# Reshaping a minibinder against a Roadblock/LC7 protein

The starting design was a helical minibinder of 94 residues, and modelling could not settle on how it sat against its target, a Roadblock/LC7 domain-containing protein from Nitrososphaerota.

Target sequence: MNNDEICNTLLKTNEAIRFVGVLGRNGDLVSGGHNSGIEQLLTPDEVKMSIHYAAKRWETRRNMSHRVGNAKYSITEYDKVKQISIPLSDSELLLISTDTKTDFNEIIGSVNKILDKNYSL

Starting binder sequence: GVSEEEQQELLDAHKKRTGEAVEEIFEKHPGLSPKHRNQILKLQADSAEFVGSFLKGYAQLSYERLEKFVDMSYRQLTAEFMEVVAQGELEAAN

A model of the two together, with the target as the first chain:
Amino acid sequence: MNNDEICNTLLKTNEAIRFVGVLGRNGDLVSGGHNSGIEQLLTPDEVKMSIHYAAKRWETRRNMSHRVGNAKYSITEYDKVKQISIPLSDSELLLISTDTKTDFNEIIGSVNKILDKNYSL
Amino acid sequence: GVSEEEQQELLDAHKKRTGEAVEEIFEKHPGLSPKHRNQILKLQADSAEFVGSFLKGYAQLSYERLEKFVDMSYRQLTAEFMEVVAQGELEAAN
């Protein structure tokens, strides 16, 4: 399942997702975007800023992995949204924003199920 | 919109401000390894490149709005510096 299919599947299965995208090696959005049915909180330029530094934060975590192992996910909860980051590969980062009422464990579980389908066989 | 001269002014201010921040971090944390110092320097260089590209791509916005976003980039960058410092402290403790 490619990155566009992962993003579309997550959007279809959870209406609370405000944003789902895959960040590439350079911090560029290579797939996904905002859920068109939900009002955006950030302007496109603010999204670009947020994406750049989300990718840089994850690069820093990768540099520590020889000590504590690979980072599996990161969750930041704001007053209005939750942001969830999950590595898809050494160079790709899945970024998901949801409302604050969404259980992040359900989101992580959904991602893992999608990835397990791609991994089987 | 914002001229190329104004873009360069904002970029130069960002480079000066981030350079001062890096100097302060290295002074306050003289025990940082070459690895972590290089990570901070790379973050600094990458931010300057990002801000330069951002200013060019969004030059149609007002100077005030671009200045605000450059300030936000500085604040995010300094948070990333402190994450590298924290990693350095954890490695030194082990």
């Amino acid at each position: 399942m490619n990155n566009d299919e992962i993003c579309n599947t997550l959007l279809k299965t959870n209406e609370a997702i405000r944003f789902v995208g895959v960040l590439g090696r350079n911090g560029d959005l290579v797939s996904g975007g905002h859920n068109s049915g939900i009002e955006q909180l950030l302007t496109p330029d603010e999204v670009k800023m947020s994406i750049h530094y989300a990718a840089k934060r994850w690069e820093t975590r990768r540099n520590m992995s020889h000590r504590v192992g690979n980072a599996k996910y990161s969750i930041t909860e704001y007053d209005k949204v939750k942001q969830i980051s999950i590595p898809l590969s050494d160079s790709e980062l899945l970024l998901i924003s949801t409302d604050t009422k969404t259980d992040f464990n359900e989101i992580i579980g959904s991602v893992n199920k999608i990835l397990d389908k791609n991994y089987s066989l | 919109g914002v001229s190329e001269e104004e873009q360069q002014e904002l970029l130069d201010a960002h480079k000066k401000r981030t350079g001062e921040a890096v100097e302060e971090i290295f002074e306050k944390h003289p025990g940082l390894s070459p690895k972590h110092r290089n990570q901070i320097l790379k973050l600094q260089a990458d931010s300057a490149e990002f801000v330069g590209s951002f200013l060019k791509g969004y030059a149609q916005l007002s100077y005030e709005r671009l200045e605000k976003f450059v300030d936000m980039s500085y604040r995010q960058l300094t948070a990333e510096f402190m994450e590298v410092v924290a990693q350095g402290e954890l490695e030194a403790a082990n």

All structures and binding outcomes here are predictions, with no laboratory measurements behind them. Each candidate was made from the best design so far, called the reference, and was ranked against it.

## The middle of helices 2 and 3

The first candidate combined Phe50 to Trp with Phe54 to Val, both on the binder's helix 2, and was predicted to bind worse than the starting design. One mutation enlarged an aromatic ring, while the other replaced a ring with a small branched side chain. Neither design had a reliable pose, so contacts could not explain the result, and the starting design remained the reference.

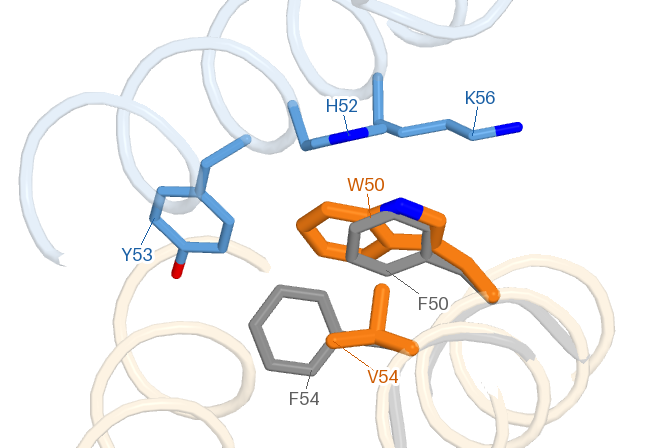
Phe50 to Trp and Phe54 to Val, with the old binder laid onto the new pose, old side chains in gray, new ones in orange, and target His52, Tyr53 and Lys56 in blue. These views use one predicted model apiece and draw its polar contacts as dashes; the description keeps to bonds found in a majority of the models.

Glu80 to Ile, on the binder's helix 3, was predicted to strengthen binding greatly. The complex now had a well-defined pose, in which Ile80 packed against target Tyr53, Lys56 and Arg57. Lysine and arginine might seem natural partners for glutamate, but their charges sit at the ends of long hydrocarbon stems. Those stems and the tyrosine ring probably formed a greasy patch that isoleucine could cover without the cost of burying a charge. This candidate became the reference.

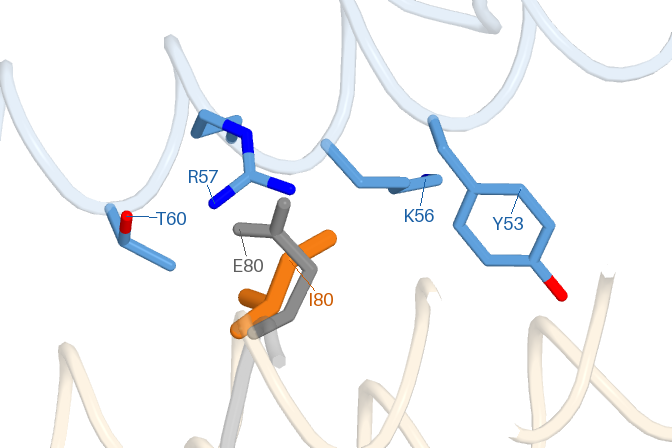
Glu80 to Ile, shown with target Tyr53, Lys56, Arg57 and Thr60.

A candidate carrying Phe50 to Gln and Leu77 to Lys scored far below the reference. Binder Phe50 had rested against target Lys48, Met49, His52 and Tyr53, and Leu77 had met the same tyrosine from helix 3. After the mutations, the binder could no longer be placed with confidence. Putting polar and charged groups into this hydrophobic cluster likely disrupted it, although the share of each mutation was unknown. Both were discarded.

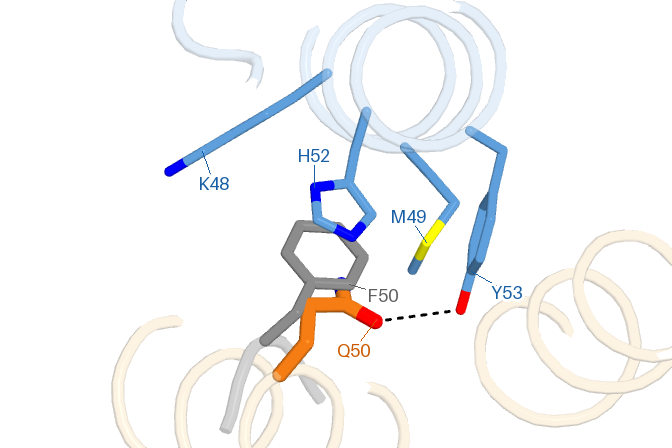
Phe50 to Gln, shown with target Lys48, Met49, His52 and Tyr53.

## The two ends of the interface

Glu91 to Phe, late in the binder's helix 3, left predicted binding about the same. The glutamate had only grazed target Met64 and His66, whereas the ring lay against target Met64, Arg67 and Val68. Meanwhile, binder Gln87 lost its hydrogen bond to the backbone of target Thr60, and binder Leu90 came away from Met64. The gains and losses may have cancelled, and the reference was kept.

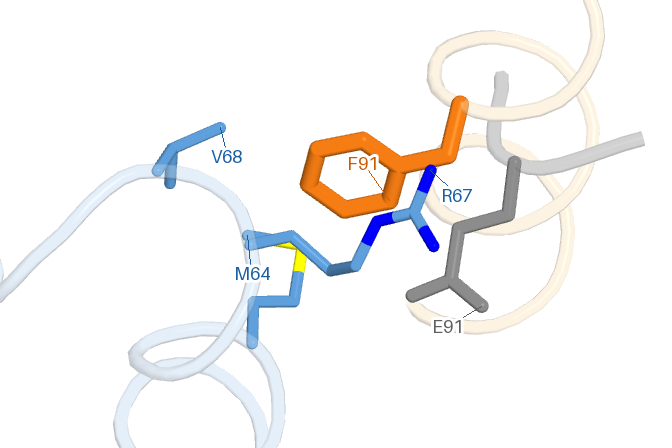
Glu91 to Phe, with the old binder laid onto the new pose, near target Met64, Arg67 and Val68.

At the opposite end, Tyr58 to Trp on helix 2 scored level with the reference. The tyrosine had packed against target Asp45 and Lys48, and the larger ring met Pro44 and Asp45 instead. Binder Asp46 gained a hydrogen bond to target His52, while binder Lys42 lost a salt bridge with target Glu59. This looked like an even exchange of contacts, and Tyr58 stayed.

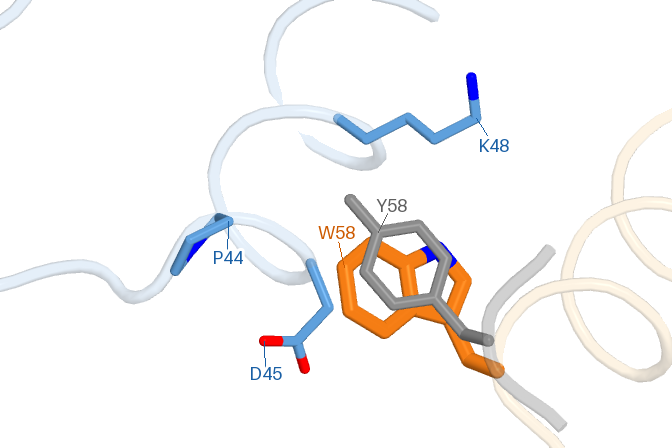
Tyr58 to Trp, beside target Pro44, Asp45 and Lys48.

Glu91 to Ile was predicted to bind about as well as the reference. Like phenylalanine, isoleucine turned a glancing contact into packing against target Met64 and Arg67, and again the bond from binder Gln87 to the backbone of target Thr60 disappeared. Binder Lys35 also gained a hydrogen bond to target His66. Extra hydrophobic surface here seemed to bring no net benefit, and the mutation was set aside.

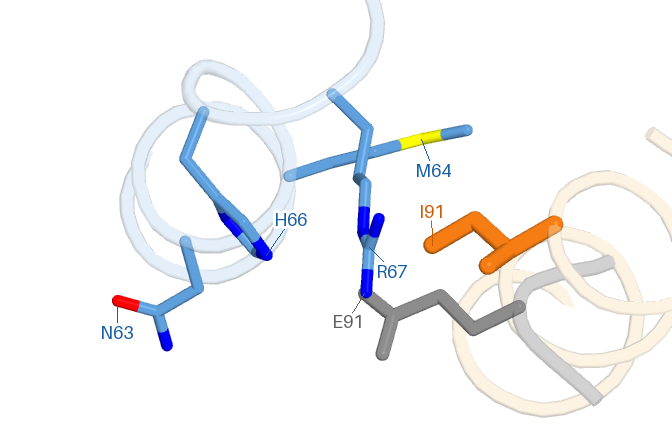
Glu91 to Ile, with target Asn63, Met64, His66 and Arg67.

Next door on the binder, Leu90 to Met made no appreciable difference in silico. Both side chains leaned on target Met64. They are hydrophobic and similar in size, so they probably did the same job, and the reference retained leucine.

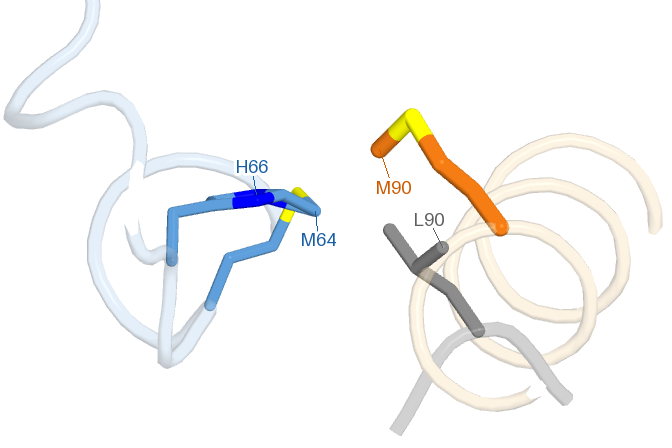
Leu90 to Met, near target Met64 and His66.

With Phe69 to Leu, early in helix 3, the next candidate outperformed the reference in silico. The phenylalanine had touched target Met49, whereas the leucine settled against target Asp45, and far along the helix binder Leu90 lost its packing with target Met64. These contacts did not readily explain an improvement. One possibility was that removing a bulky, rigid ring let the helix sit more comfortably. The new reference carried Leu69 along with Ile80.

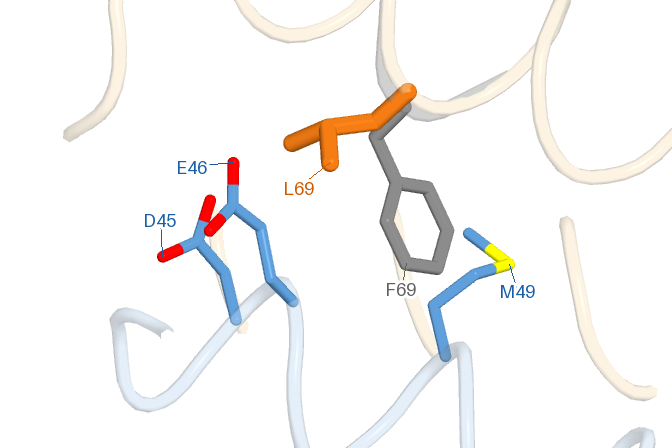
Phe69 to Leu, shown with target Asp45, Glu46 and Met49.

## Around target Tyr53, Asn63 and His66

His36 to Tyr on helix 2 and Leu77 to Val on helix 3 were made together, and the result was expected to be a stronger binder. His36 had made no consistent contact, but Tyr36 packed against target Asn63. Val77 preserved the hydrophobic contact that leucine had made with target Tyr53. Other binder residues also gathered around Asn63: Lys35 packed against it, and Gln39 and Gln87 formed hydrogen bonds with it.

An asparagine can both donate and accept hydrogen bonds, so it may have tied the two binder helices to one spot on the target. Neither mutation was tested alone, so the credit belonged to the pair, and both entered the reference.

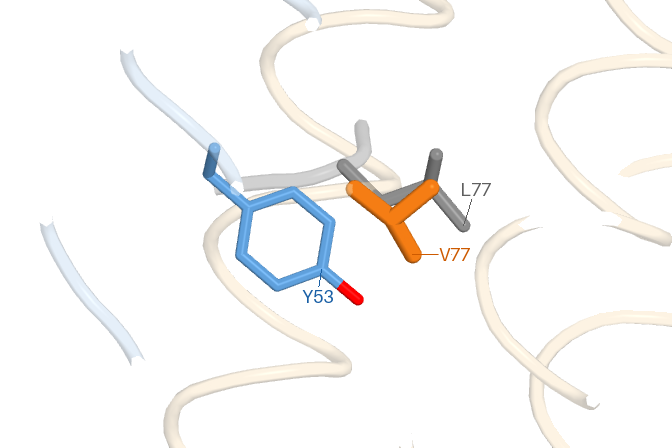
Leu77 to Val, beside target Tyr53.

Lys35 to Gln, on helix 2, was predicted to weaken binding. The lysine had lain along target Asn63 and hydrogen-bonded to its backbone, whereas glutamine only brushed Asn63 and His66. Binder Leu43 also lost its packing against target Lys56. The shorter side chain probably lacked the reach to supply both the packing and the bond, and Lys35 was retained.

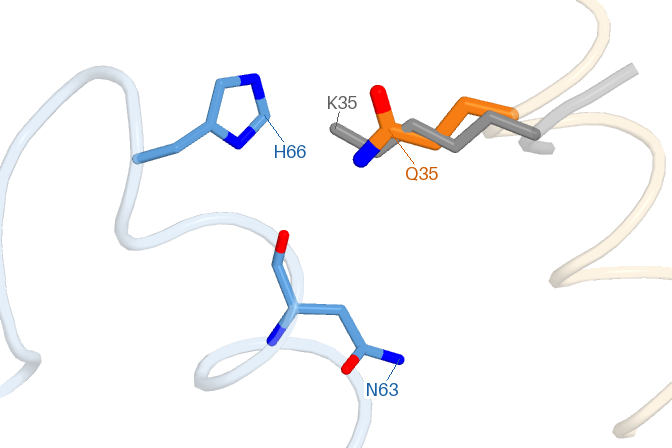
Lys35 to Gln, with target Asn63 and His66.

The Glu91 to Asp candidate scored about the same as the reference. By this stage binder Glu91 had a hydrogen bond to target His66. Aspartate kept it and added a salt bridge and a backbone hydrogen bond with target Arg67, while binder Lys35 stopped packing against target Asn63. Polar contacts at an edge compete with water, which may explain why the additions brought no net gain. The reference did not change.

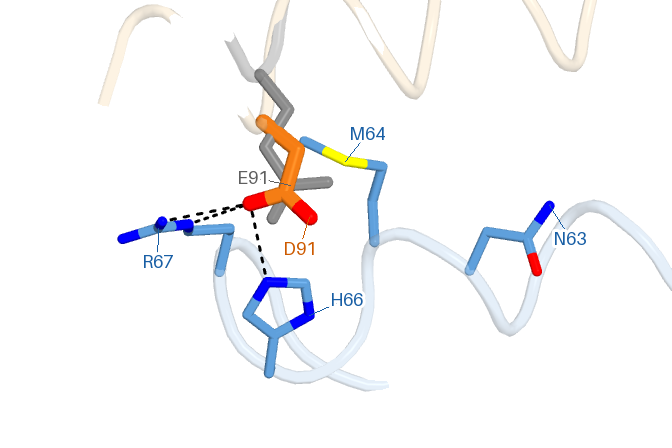
Glu91 to Asp, shown with target Asn63, Met64, His66 and Arg67.

## The central patch and its rim

Phe50 to Trp, now on its own, had little effect on predicted binding. Phenylalanine had packed against target Lys48, Met49, His52 and Tyr53. Tryptophan gave up the Tyr53 contact but hydrogen-bonded to His52, and binder Lys42 came close to the similarly charged target Lys56. The site appeared to accept either aromatic ring, and Phe50 stayed. This cast some suspicion on Phe54 to Val in the first candidate, though that pair had been tested in a different background with an uncertain pose.

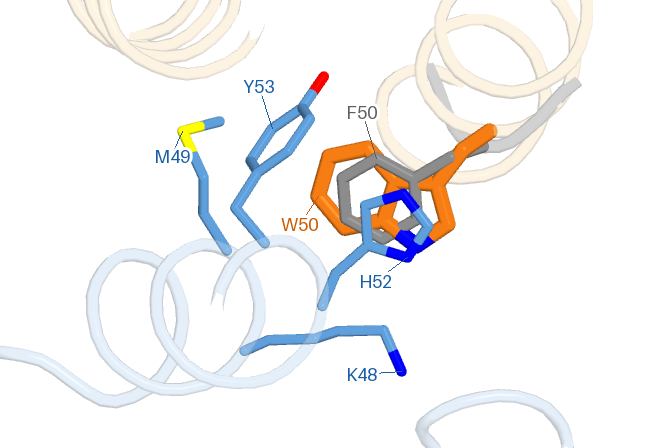
Phe50 to Trp, among target Lys48, Met49, His52 and Tyr53.

On helix 3, Gln76 to Met performed much like the reference in silico. Glutamine had already rested on target Tyr53, and methionine extended that contact to target Ser50. The position seemed indifferent to whether its side chain ended in a polar or a hydrophobic group, and the mutation was not adopted.

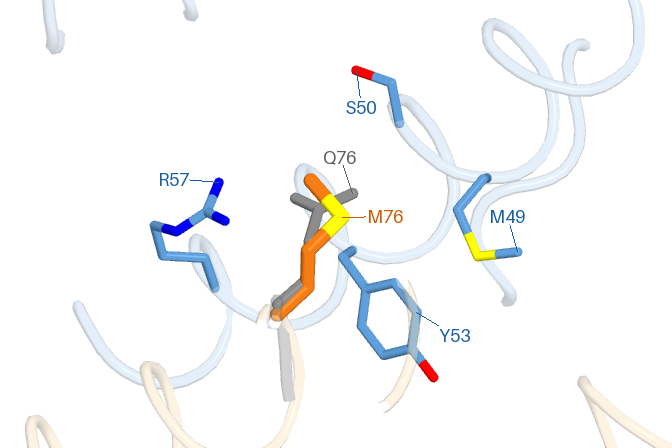
Gln76 to Met, near target Met49, Ser50, Tyr53 and Arg57.

Asn94 to Glu, at the binder's last residue, was predicted neither to strengthen nor to weaken binding. A faint contact with target Arg67 became a salt bridge. Chain ends tend to be mobile and surrounded by water, so an ion pair there was probably worth little. Asn94 remained.

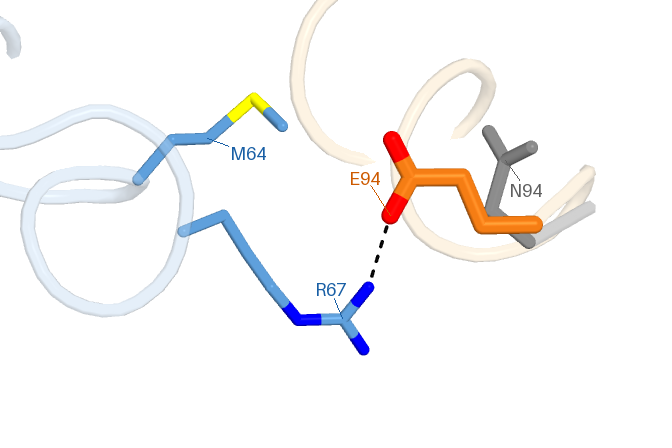
Asn94 to Glu, with target Met64 and Arg67.

The candidate with Ser73 to Ala, on helix 3, scored on a par with the reference. Alanine kept the serine's packing against target Met49 and Tyr53 but could not make its hydrogen bond to the tyrosine. A small side chain that fitted the space apparently sufficed, with or without the hydroxyl. The reference kept its serine.

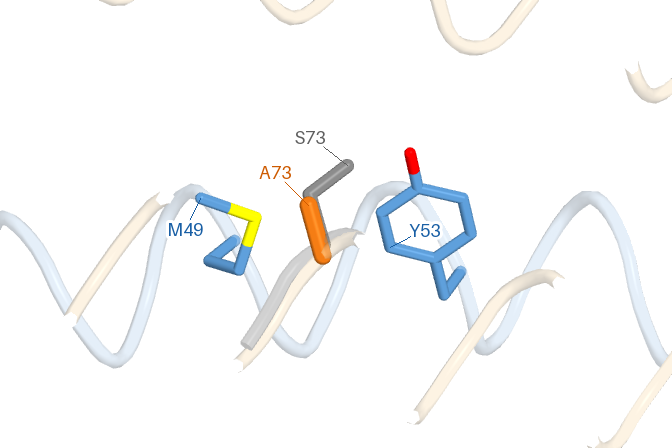
Ser73 to Ala, beside target Met49 and Tyr53.

Gln39 to Thr, on helix 2, gave a design expected to bind about equally well. The glutamine's hydrogen bond to target Asn63 gave way to marginal contact with Thr60 and Asn63. Packing was also lost between binder Leu43 and target Lys56, and between binder Gln87 and target Asn63. The contacts did not explain why these losses were tolerated, and the mutation was not carried forward.

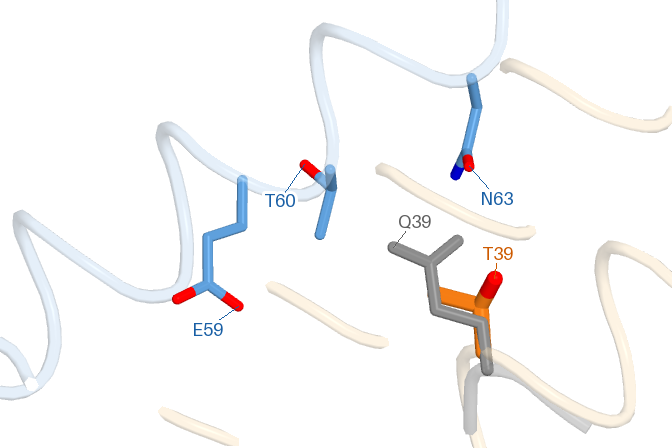
Gln39 to Thr, shown with target Glu59, Thr60 and Asn63.

Leu69 to Glu left predicted binding essentially unchanged. Where leucine had touched target Asp45, glutamate lay against both Asp45 and Glu46, bringing negative charges together. Binder Arg65 also lost its packing and salt bridge with target Glu46. This looked unfavorable, yet no penalty appeared. Since two such different side chains fared alike, the earlier gain at position 69 more likely came from removing phenylalanine than from anything particular to leucine. The reference kept Leu69.

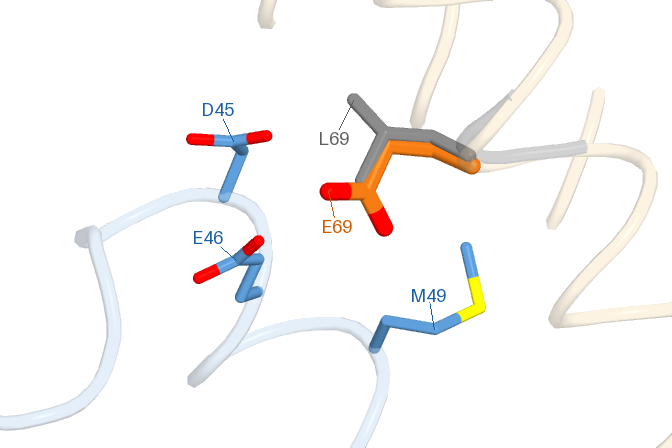
Leu69 to Glu, near target Asp45, Glu46 and Met49.

## The whole interface

The best design of the series carried His36 to Tyr, Phe69 to Leu, Leu77 to Val and Glu80 to Ile. It was predicted to bind far better than the starting design, through a confidently modelled interface formed mainly by helices 2 and 3.

Final binder sequence: GVSEEEQQELLDAHKKRTGEAVEEIFEKHPGLSPKYRNQILKLQADSAEFVGSFLKGYAQLSYERLEKLVDMSYRQVTAIFMEVVAQGELEAAN

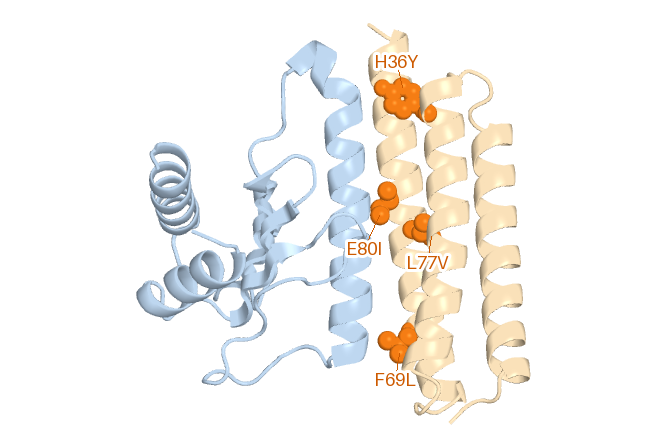
The whole final complex, with the target in pale blue, the binder in pale orange and the side chains that differ from the start as orange spheres.

Above all, the predictions favored a hydrophobic center over target Met49, Tyr53 and the stems of the nearby basic residues. On the binder, this meant isoleucine rather than glutamate at position 80, an aromatic ring at 50 and an aliphatic side chain at 77. Phe54 extended that patch, and either serine or alanine served at 73.

Around target Asn63, they favored the long side chain of binder Lys35, along with Tyr36 as introduced together with Val77. At binder position 69, leucine was preferred to phenylalanine, and glutamate did about as well as leucine. Salt bridges bordered the center in the final model, from binder Arg65 to target Asp45 and Glu46, binder Asp46 to target Lys56, and binder Glu83 to target Arg57 and Arg61, although none of those binder residues was mutated.

The predictions argued against glutamate at binder position 80, glutamine at 50 combined with lysine at 77, and glutamine at 35, and more tentatively against shrinking Phe54. Swapping or adding contacts at the outlying positions 58, 90, 91 and 94 made little difference. The largest changes in predicted binding came where the binder covered the target's central hydrophobic patch.